Editing an antibody against a Halobacteriovorax HPt domain

The binder, an antibody Fv, covers a helical surface of an HPt domain-containing protein from an unclassified Halobacteriovorax. This surface joins two distant stretches of sequence and mixes hydrophobic side chains with glutamates, lysines and glutamines.

Target sequence: MEFKQPNIDEDLKEIIPAFIDNTQVDFEKFQLAYGDKDVEAMKHVCHTILGTAISYGFEELDEIVRNIKNLVDEGELDKIQEQNEVFKKYIEFISTKLKY

Starting design: VH: QVQLVQSGAEVKKPGASVKVSCKASGYNFTRYLINWVRQAPGQGLEWMGLILPQSGSTNYAQKLQGRVTMTTDTSTSTAYMELRSLRSDDTAVYYCARDQLGFLEEYWGQGTLVTVSS VL: DIQMTQSPSSLSASVGDRVTITCKASQNIYDNLGWYQQKPGKAPKRLIYSADELDSGVPSRFSGSGSGTEFTLTISNLQPEDFATYYCQQNLLPPRTFGQGTKLEIK

Folding the sequences together gives this model.
Amino acid sequence: MEFKQPNIDEDLKEIIPAFIDNTQVDFEKFQLAYGDKDVEAMKHVCHTILGTAISYGFEELDEIVRNIKNLVDEGELDKIQEQNEVFKKYIEFISTKLKY
Amino acid sequence: QVQLVQSGAEVKKPGASVKVSCKASGYNFTRYLINWVRQAPGQGLEWMGLILPQSGSTNYAQKLQGRVTMTTDTSTSTAYMELRSLRSDDTAVYYCARDQLGFLEEYWGQGTLVTVSS
Amino acid sequence: DIQMTQSPSSLSASVGDRVTITCKASQNIYDNLGWYQQKPGKAPKRLIYSADELDSGVPSRFSGSGSGTEFTLTISNLQPEDFATYYCQQNLLPPRTFGQGTKLEIK
Repeated sequence: MEFKQPNIDEDLKEIIPAFIDNTQVDFEKFQLAYGDKDVEAMKHVCHTILGTAISYGFEELDEIVRNIKNLVDEGELDKIQEQNEVFKKYIEFISTKLKY
Repeated sequence: QVQLVQSGAEVKKPGASVKVSCKASGYNFTRYLINWVRQAPGQGLEWMGLILPQSGSTNYAQKLQGRVTMTTDTSTSTAYMELRSLRSDDTAVYYCARDQLGFLEEYWGQGTLVTVSS
Repeated sequence: DIQMTQSPSSLSASVGDRVTITCKASQNIYDNLGWYQQKPGKAPKRLIYSADELDSGVPSRFSGSGSGTEFTLTISNLQPEDFATYYCQQNLLPPRTFGQGTKLEIK
């Protein structure tokens, strides 16, 4: 529920709005894939986010999406919903409460 | 200024098709979901489906599967909803709405009345 | 599909009253619930997202509560402009189903 502010380098400040926008779109792609039970699409979206989140200092996003990807890989689709709520709340946090 | 402006009212016969347009302005069209919602006279709101313009991905209400197609034209920032094989109980006001994730500001078109009568 | 059962279907109240509208989901939707107001001839307007977060510009006399399967919209100090139909909507999973609506009439 409570998320930490990421430690964003001053030099990265100008690209964070684009990162947030792209991550919001990726979140929506994941929601659609999840609703369709499209396992390959879910894996692809997770891979995309995991390729960039840690680089921009978003450690909690990386952890959340990694947990989800592990559940997708294991076929534990029933268990994804709880982590998916954490994912949604994190996207809301970076969209409305991020300080940088 | 975010605006969603829909096409005008339509009168159709049973068995025909209708295509309602929703022209968006004032924001980055490709990054926000467009939902379609309809309301029959004197009735409640019925969610019909959504489209993510960036990818073209859609999700339709099961009741409408096979009869509805939602598309976008990103060059004109316009979303379309086509409903085929119309029946009299498809008479409704059809709305487009922009939202994303629930926490971003939500905008609605003015509505388009579609009347299906013989 | 997730069914949304809204109650009551209609109610009447006086200016200044406190009214409560409830919405029940057929499964756990966490806080993925919005409340909408619709006046005759107009598009719906969202008042509340995420069960209890007020949209911008919505008067503080509106409040939402609940999580899981049971949710409540409360309107305190009811005003004449609050005459409308109110809907809940779940947005956990498509289809993003609406409740049946509650007509609020002001005496």

All structures and binding effects here are computed, not measured, and may be mistaken. Binder residues carry H: (heavy chain) or L: (light chain), and target residues have no prefix. Numbering runs sequentially along each chain. Each variant is built on and compared with the running best, initially the starting design.

Problem. What does H:F103S, in CDR-H3, do to binding?

Solution. Computed binding goes down. H:Phe103 rests against Ile91, Glu92 and Ser95, whereas serine only grazes Thr96. Nearby H:Leu101 also loses its hold on Glu28, suggesting that the ring both covers the target and steadies the loop. Phenylalanine stays.

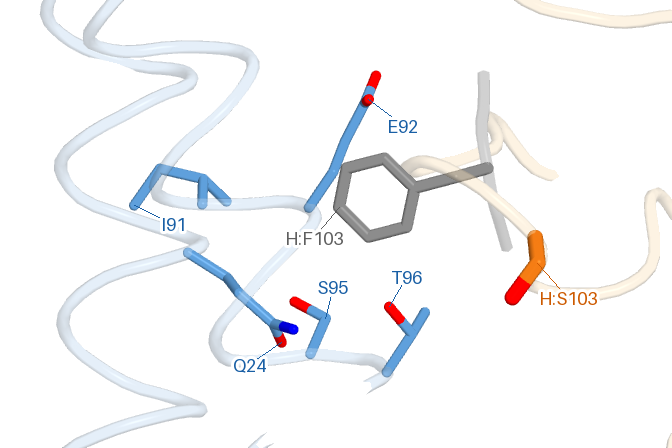
H:F103S near Ile91, Glu92, Ser95 and Thr96, with the old side chain gray, the new one orange and target residues blue. Dashes in these pictures mark polar contacts in a single prediction; the text follows the consensus of the predictions, so the two can differ.

Problem. How do H:L101F and H:F103Q fare together in CDR-H3?

Solution. They bring a predicted loss and are dropped. H:Phe101 keeps leucine's contacts with Gln24, Phe27 and Glu28, but loses Ile91 and the backbone hydrogen bond to Glu28. H:Gln103 finds no lasting partner. Removing the ring at H:103 is a plausible cause, though neither edit is isolated.

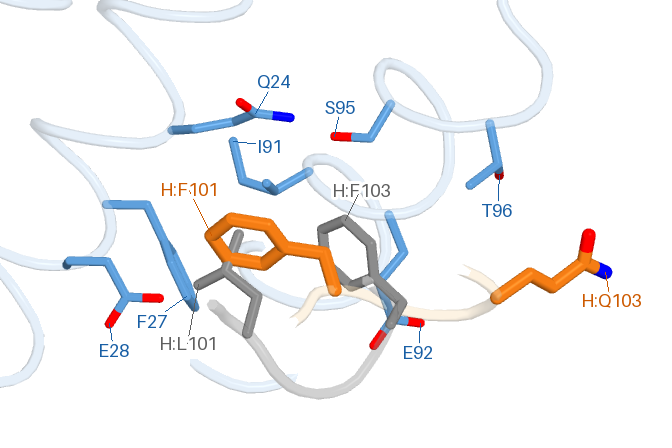
H:L101F and H:F103Q near Phe27, Glu28, Ile91 and Glu92.

Problem. What follows from H:S55G in CDR-H2, H:L101E in CDR-H3 and L:N91Y in CDR-L3?

Solution. The variant is a poorer predicted binder and is discarded. H:Glu101 forms a salt bridge with Lys88 but sits near Glu28, where repulsion may replace leucine's packing. H:Gly55 gives up a faint contact with Lys29, and L:Tyr91, like asparagine, merely brushes Lys88.

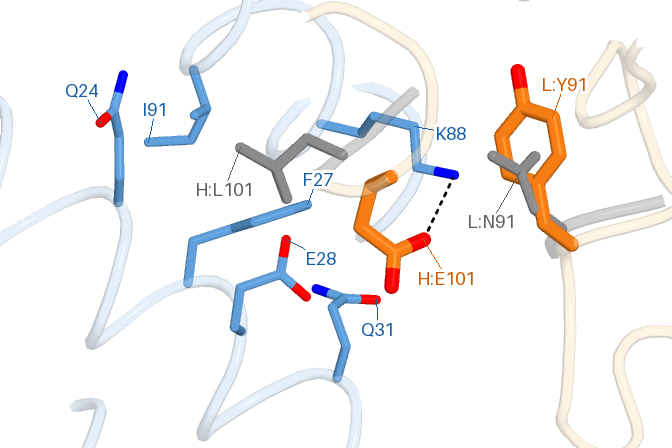
H:L101E and L:N91Y near Phe27, Glu28, Gln31 and Lys88.

Problem. What happens with H:L33I in CDR-H1 and H:L52G in CDR-H2?

Solution. Computed binding goes down sharply, so both leucines stay. H:Leu33 lies against Glu28, and H:Leu52 skims Val25, Glu28, Lys29 and Leu32. The variant cannot be placed reliably on the target, leaving no new contacts to explain the loss.

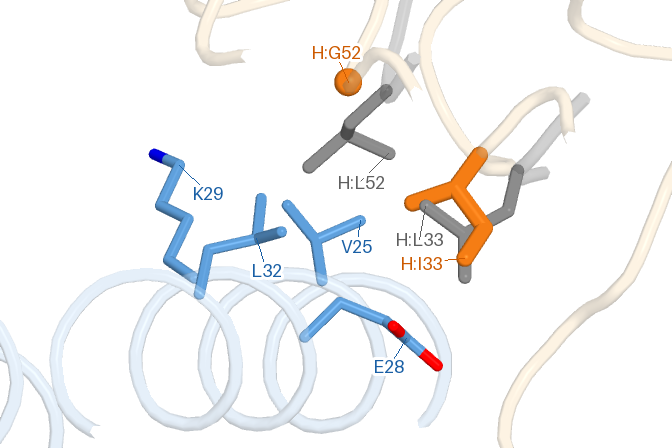
H:L33I and H:L52G near Val25, Glu28, Lys29 and Leu32.

Problem. Does L:Y30R, in CDR-L1, help or hurt?

Solution. It causes a large predicted loss and is rejected. L:Tyr30 lies against Gln81 and Glu85. Arginine might seem suited to a glutamate neighbour, yet no dependable binding arrangement emerges. The flat ring may matter more than complementary charge.

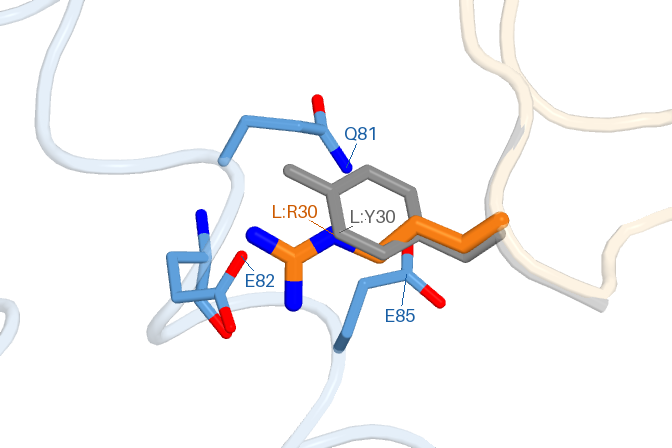
L:Y30R, overlaid on the earlier design's pose, near Gln81, Glu82 and Glu85.

Problem. What comes of H:Q54N in CDR-H2 with H:G102S in CDR-H3?

Solution. Computed binding goes down, and neither edit is kept. H:Asn54 preserves glutamine's contact with Val25 and hydrogen bond to Lys29. H:Ser102 just reaches Lys88, while H:Leu101 loses its backbone hydrogen bond to Glu28. Glycine may permit a loop shape that serine resists.

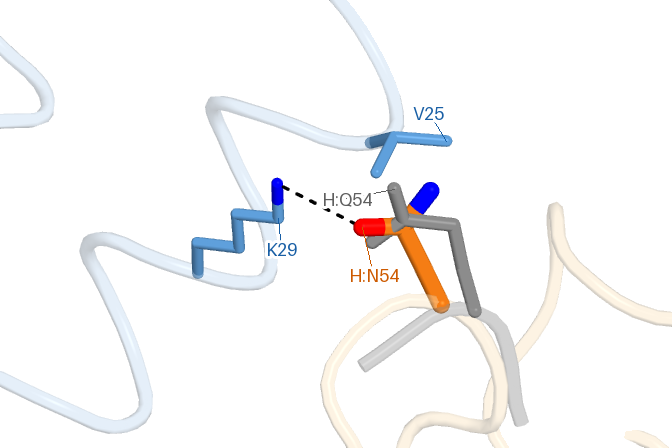
H:Q54N near Val25 and Lys29.

Problem. How does H:F103P in CDR-H3 fare alongside L:Y30R and L:N32Q in CDR-L1?

Solution. This is a far poorer predicted binder and is set aside. It removes two contacting rings and alters L:Asn32, which hydrogen-bonds to Glu85 and Lys88. The modelled complex is too uncertain to read, although L:Y30R alone already gives a large loss.

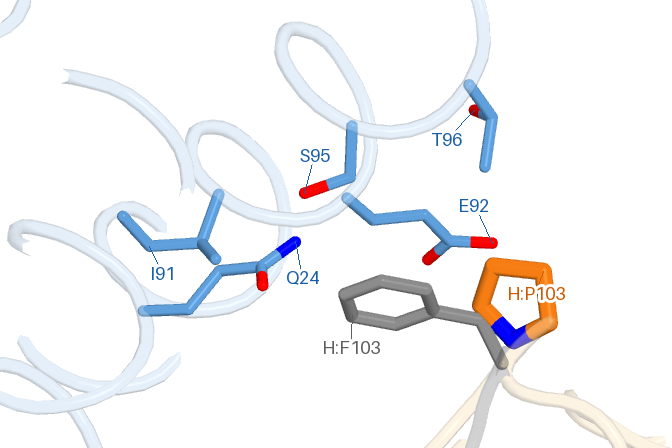
H:F103P, overlaid on the earlier design's pose, near Ile91, Glu92 and Ser95.

Problem. What do H:Q54N and H:S55D in CDR-H2 do together with H:L101F in CDR-H3?

Solution. Computed binding goes up, and all three enter the running best. H:Asn54 retains the hydrogen bond to Lys29, and H:Asp55 settles against that lysine, which serine hardly reached. Opposite charges may help there. H:Phe101 keeps Phe27 and Glu28 and adds Gln31, but gives up Gln24, Ile91 and the backbone hydrogen bond. No single edit can take the credit.

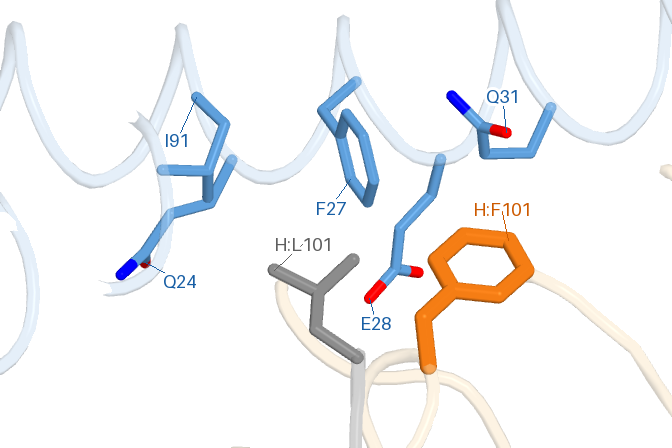
H:L101F near Gln24, Phe27, Glu28, Gln31 and Ile91.

Problem. What is the effect of L:N91D, in CDR-L3?

Solution. Computed binding is about level, and the edit is not kept. A glancing contact with Lys88 becomes a salt bridge, but L:Asn32 stops packing against that lysine. The two changes may cancel.

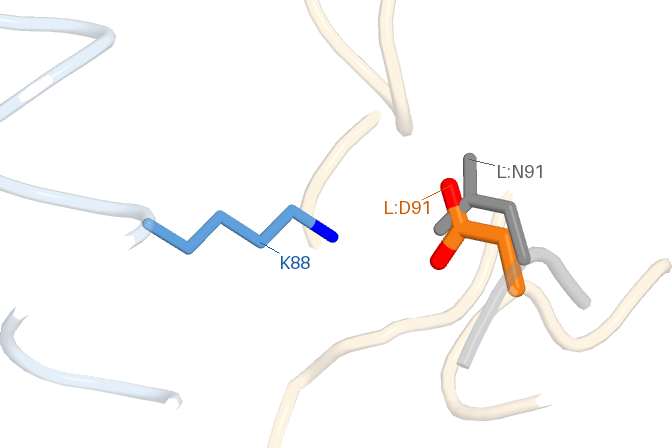
L:N91D near Lys88.

Problem. How does H:S57L, in CDR-H2, compare?

Solution. It gives a predicted loss, so serine stays. Leucine sits against Leu32, which serine only grazed, and H:Asp55 gains a salt bridge with Lys29. These contacts look favorable and do not explain the result.

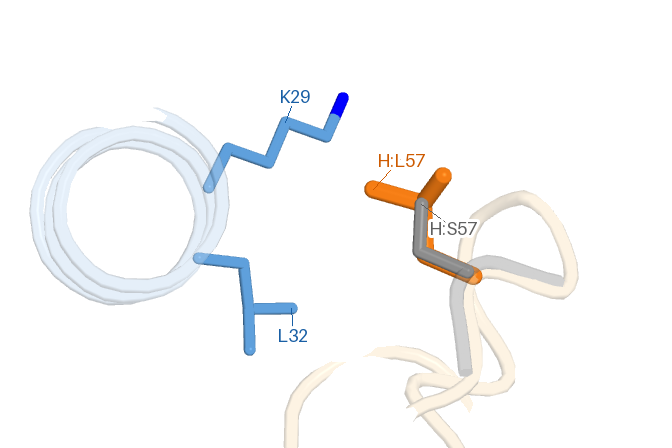
H:S57L near Lys29 and Leu32.

Problem. What happens with H:Q100F in CDR-H3 and L:L93G in CDR-L3?

Solution. The pair yields a predicted gain and joins the running best. H:Gln100 touched Gln24 and hydrogen-bonded to Glu28. Phenylalanine forfeits that bond but touches both residues and reaches Phe27 and Ile91, plausibly burying more hydrophobic surface. H:Phe101 also picks up Leu32. L:Gly93 sheds a marginal contact with Gly35, and its share of the gain is unknown.

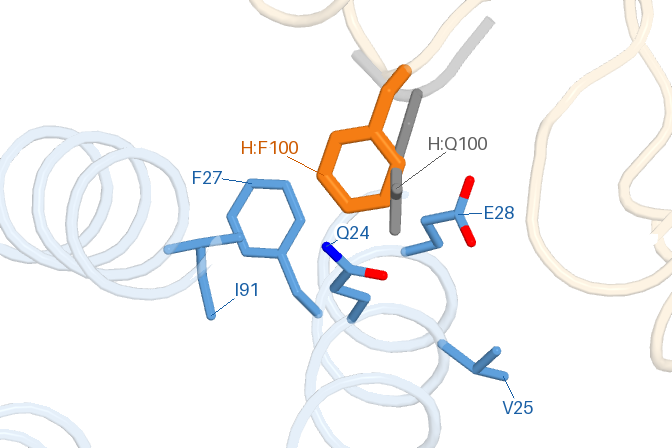
H:Q100F near Gln24, Phe27, Glu28 and Ile91.

Problem. What does H:F100R do at that same CDR-H3 position?

Solution. Computed binding goes down, and phenylalanine stays. Arginine hydrogen-bonds to Gln24 but leaves Phe27, Glu28 and Ile91, while H:Phe101 shifts off Gln31 and Leu32. Hydrophobic coverage appears to be worth more here than a polar bond.

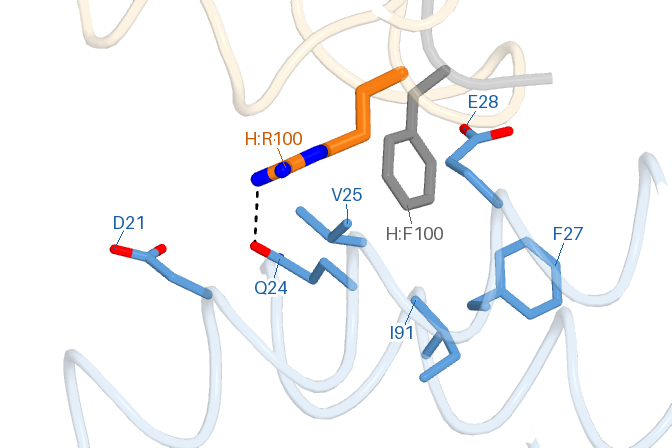
H:F100R near Gln24, Phe27, Glu28 and Ile91.

Problem. What results from H:R31N and H:L33P in CDR-H1 plus H:F103Y in CDR-H3?

Solution. The predicted loss is large, and none is kept. H:Asn31 hydrogen-bonds to Asp21 where arginine bonded to Asn22. Proline, lacking an amide hydrogen, loses the backbone bond from H:Leu33 to Glu28. H:Tyr103 only brushes Lys88, whereas phenylalanine nestled among Phe27, Lys88, Ile91 and Glu92. Either of these last two changes could contribute.

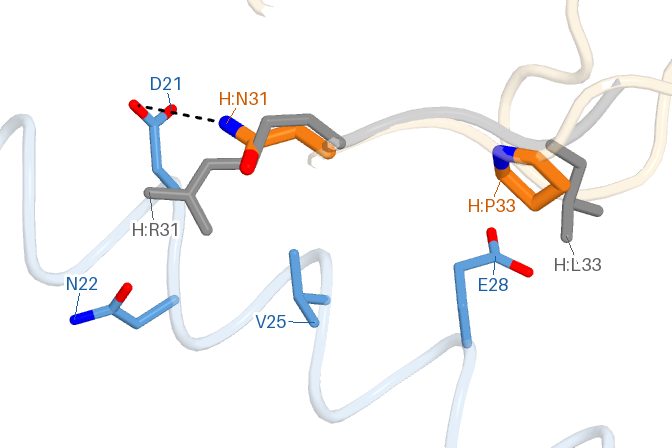
H:R31N and H:L33P near Asp21, Asn22, Val25 and Glu28.

Problem. Does H:R31I, in CDR-H1, help or hurt?

Solution. It makes a better predicted binder, which becomes the running best. Isoleucine gives up the hydrogen bond to Asn22, keeps Asp21 and adds Gln24 and Val25, while H:Leu33 gains packing against Glu28. A compact hydrophobic side chain probably suits the surface around Val25.

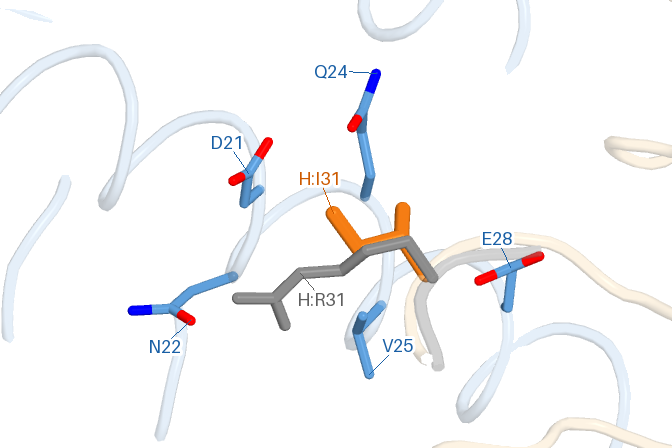
H:R31I near Asp21, Asn22, Gln24 and Val25.

Problem. How does H:F103W, in CDR-H3, fare?

Solution. Computed binding goes down, so the edit is dropped. Tryptophan retains Phe27, Ile91 and Glu92 but loses Lys88. Elsewhere, H:Ile31 leaves Gln24, H:Phe101 leaves Leu32 and H:Leu104 leaves Ser95. The larger ring may push the loops out of position.

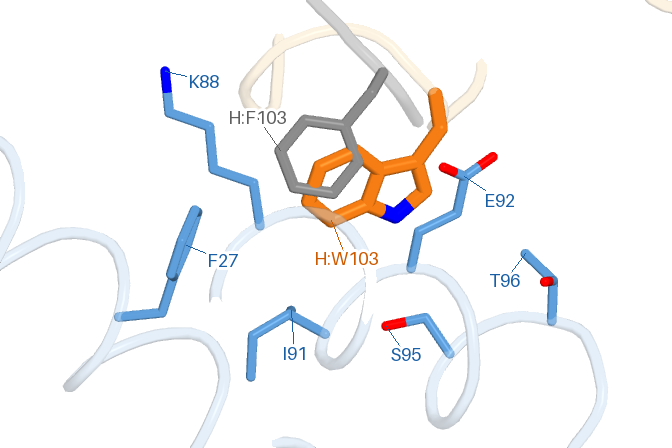
H:F103W near Phe27, Lys88, Ile91 and Glu92.

Problem. What does the framework edit L:Y49L do?

Solution. Predicted binding is essentially unchanged, and tyrosine stays. Both side chains scarcely reach Glu92, which suggests a peripheral position. L:Glu53 comes close to the like-charged Glu92 without an evident net cost.

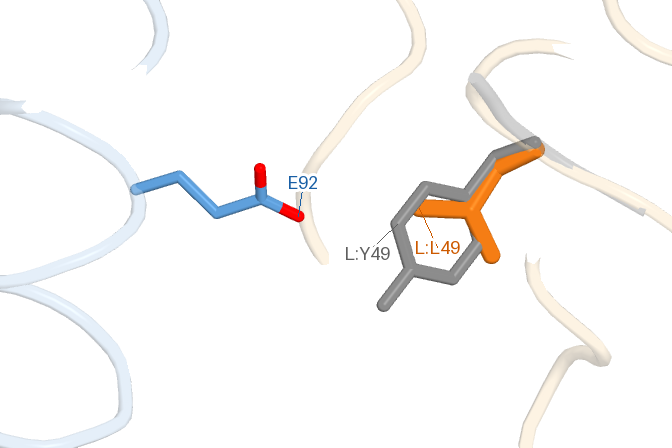
L:Y49L near Glu92.

The overall best design carries H:R31I, H:Q54N, H:S55D, H:Q100F, H:L101F and L:L93G. It is a far better predicted binder than the start, with a confidently modelled interface.

Final design: VH: QVQLVQSGAEVKKPGASVKVSCKASGYNFTIYLINWVRQAPGQGLEWMGLILPNDGSTNYAQKLQGRVTMTTDTSTSTAYMELRSLRSDDTAVYYCARDFFGFLEEYWGQGTLVTVSS VL: DIQMTQSPSSLSASVGDRVTITCKASQNIYDNLGWYQQKPGKAPKRLIYSADELDSGVPSRFSGSGSGTEFTLTISNLQPEDFATYYCQQNLGPPRTFGQGTKLEIK

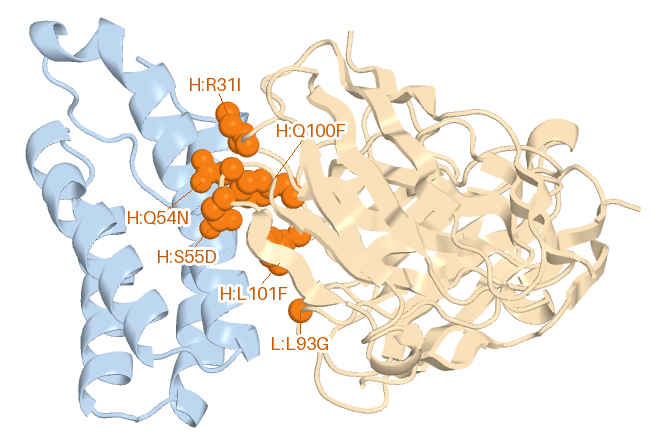
The whole final complex, with the target pale blue, the binder pale orange and side chains that differ from the start as orange spheres.

Against this target, the predictions favor a CDR-H3 with phenylalanines at H:100, H:101 and H:103, gathered around Phe27 and extending to Leu32 and Ile91. Beside them, they favor a compact hydrophobic residue at H:31 against Val25, and retained leucines at H:33 and H:52 near Glu28. H:Asn54 and H:Asp55 give Lys29 polar partners, though these two and H:Phe101 are supported only as a group. On the light chain, the favored design keeps the ring of L:Tyr30 against Gln81, Glu82 and Glu85, the salt bridge from L:Asp31 to Lys89, and the hydrogen bonds from L:Asn32 to Glu85 and Lys88.

The predictions argue against shrinking or enlarging H:Phe103, against arginine at H:100 or L:30, and against leucine at H:57. Glutamate at H:101, proline at H:33, glycine at H:52 and serine at H:102 are suspect, but appear only alongside other edits. Despite the many charges on this surface, well-fitted hydrophobic packing tends to do more for computed binding than an extra salt bridge or hydrogen bond.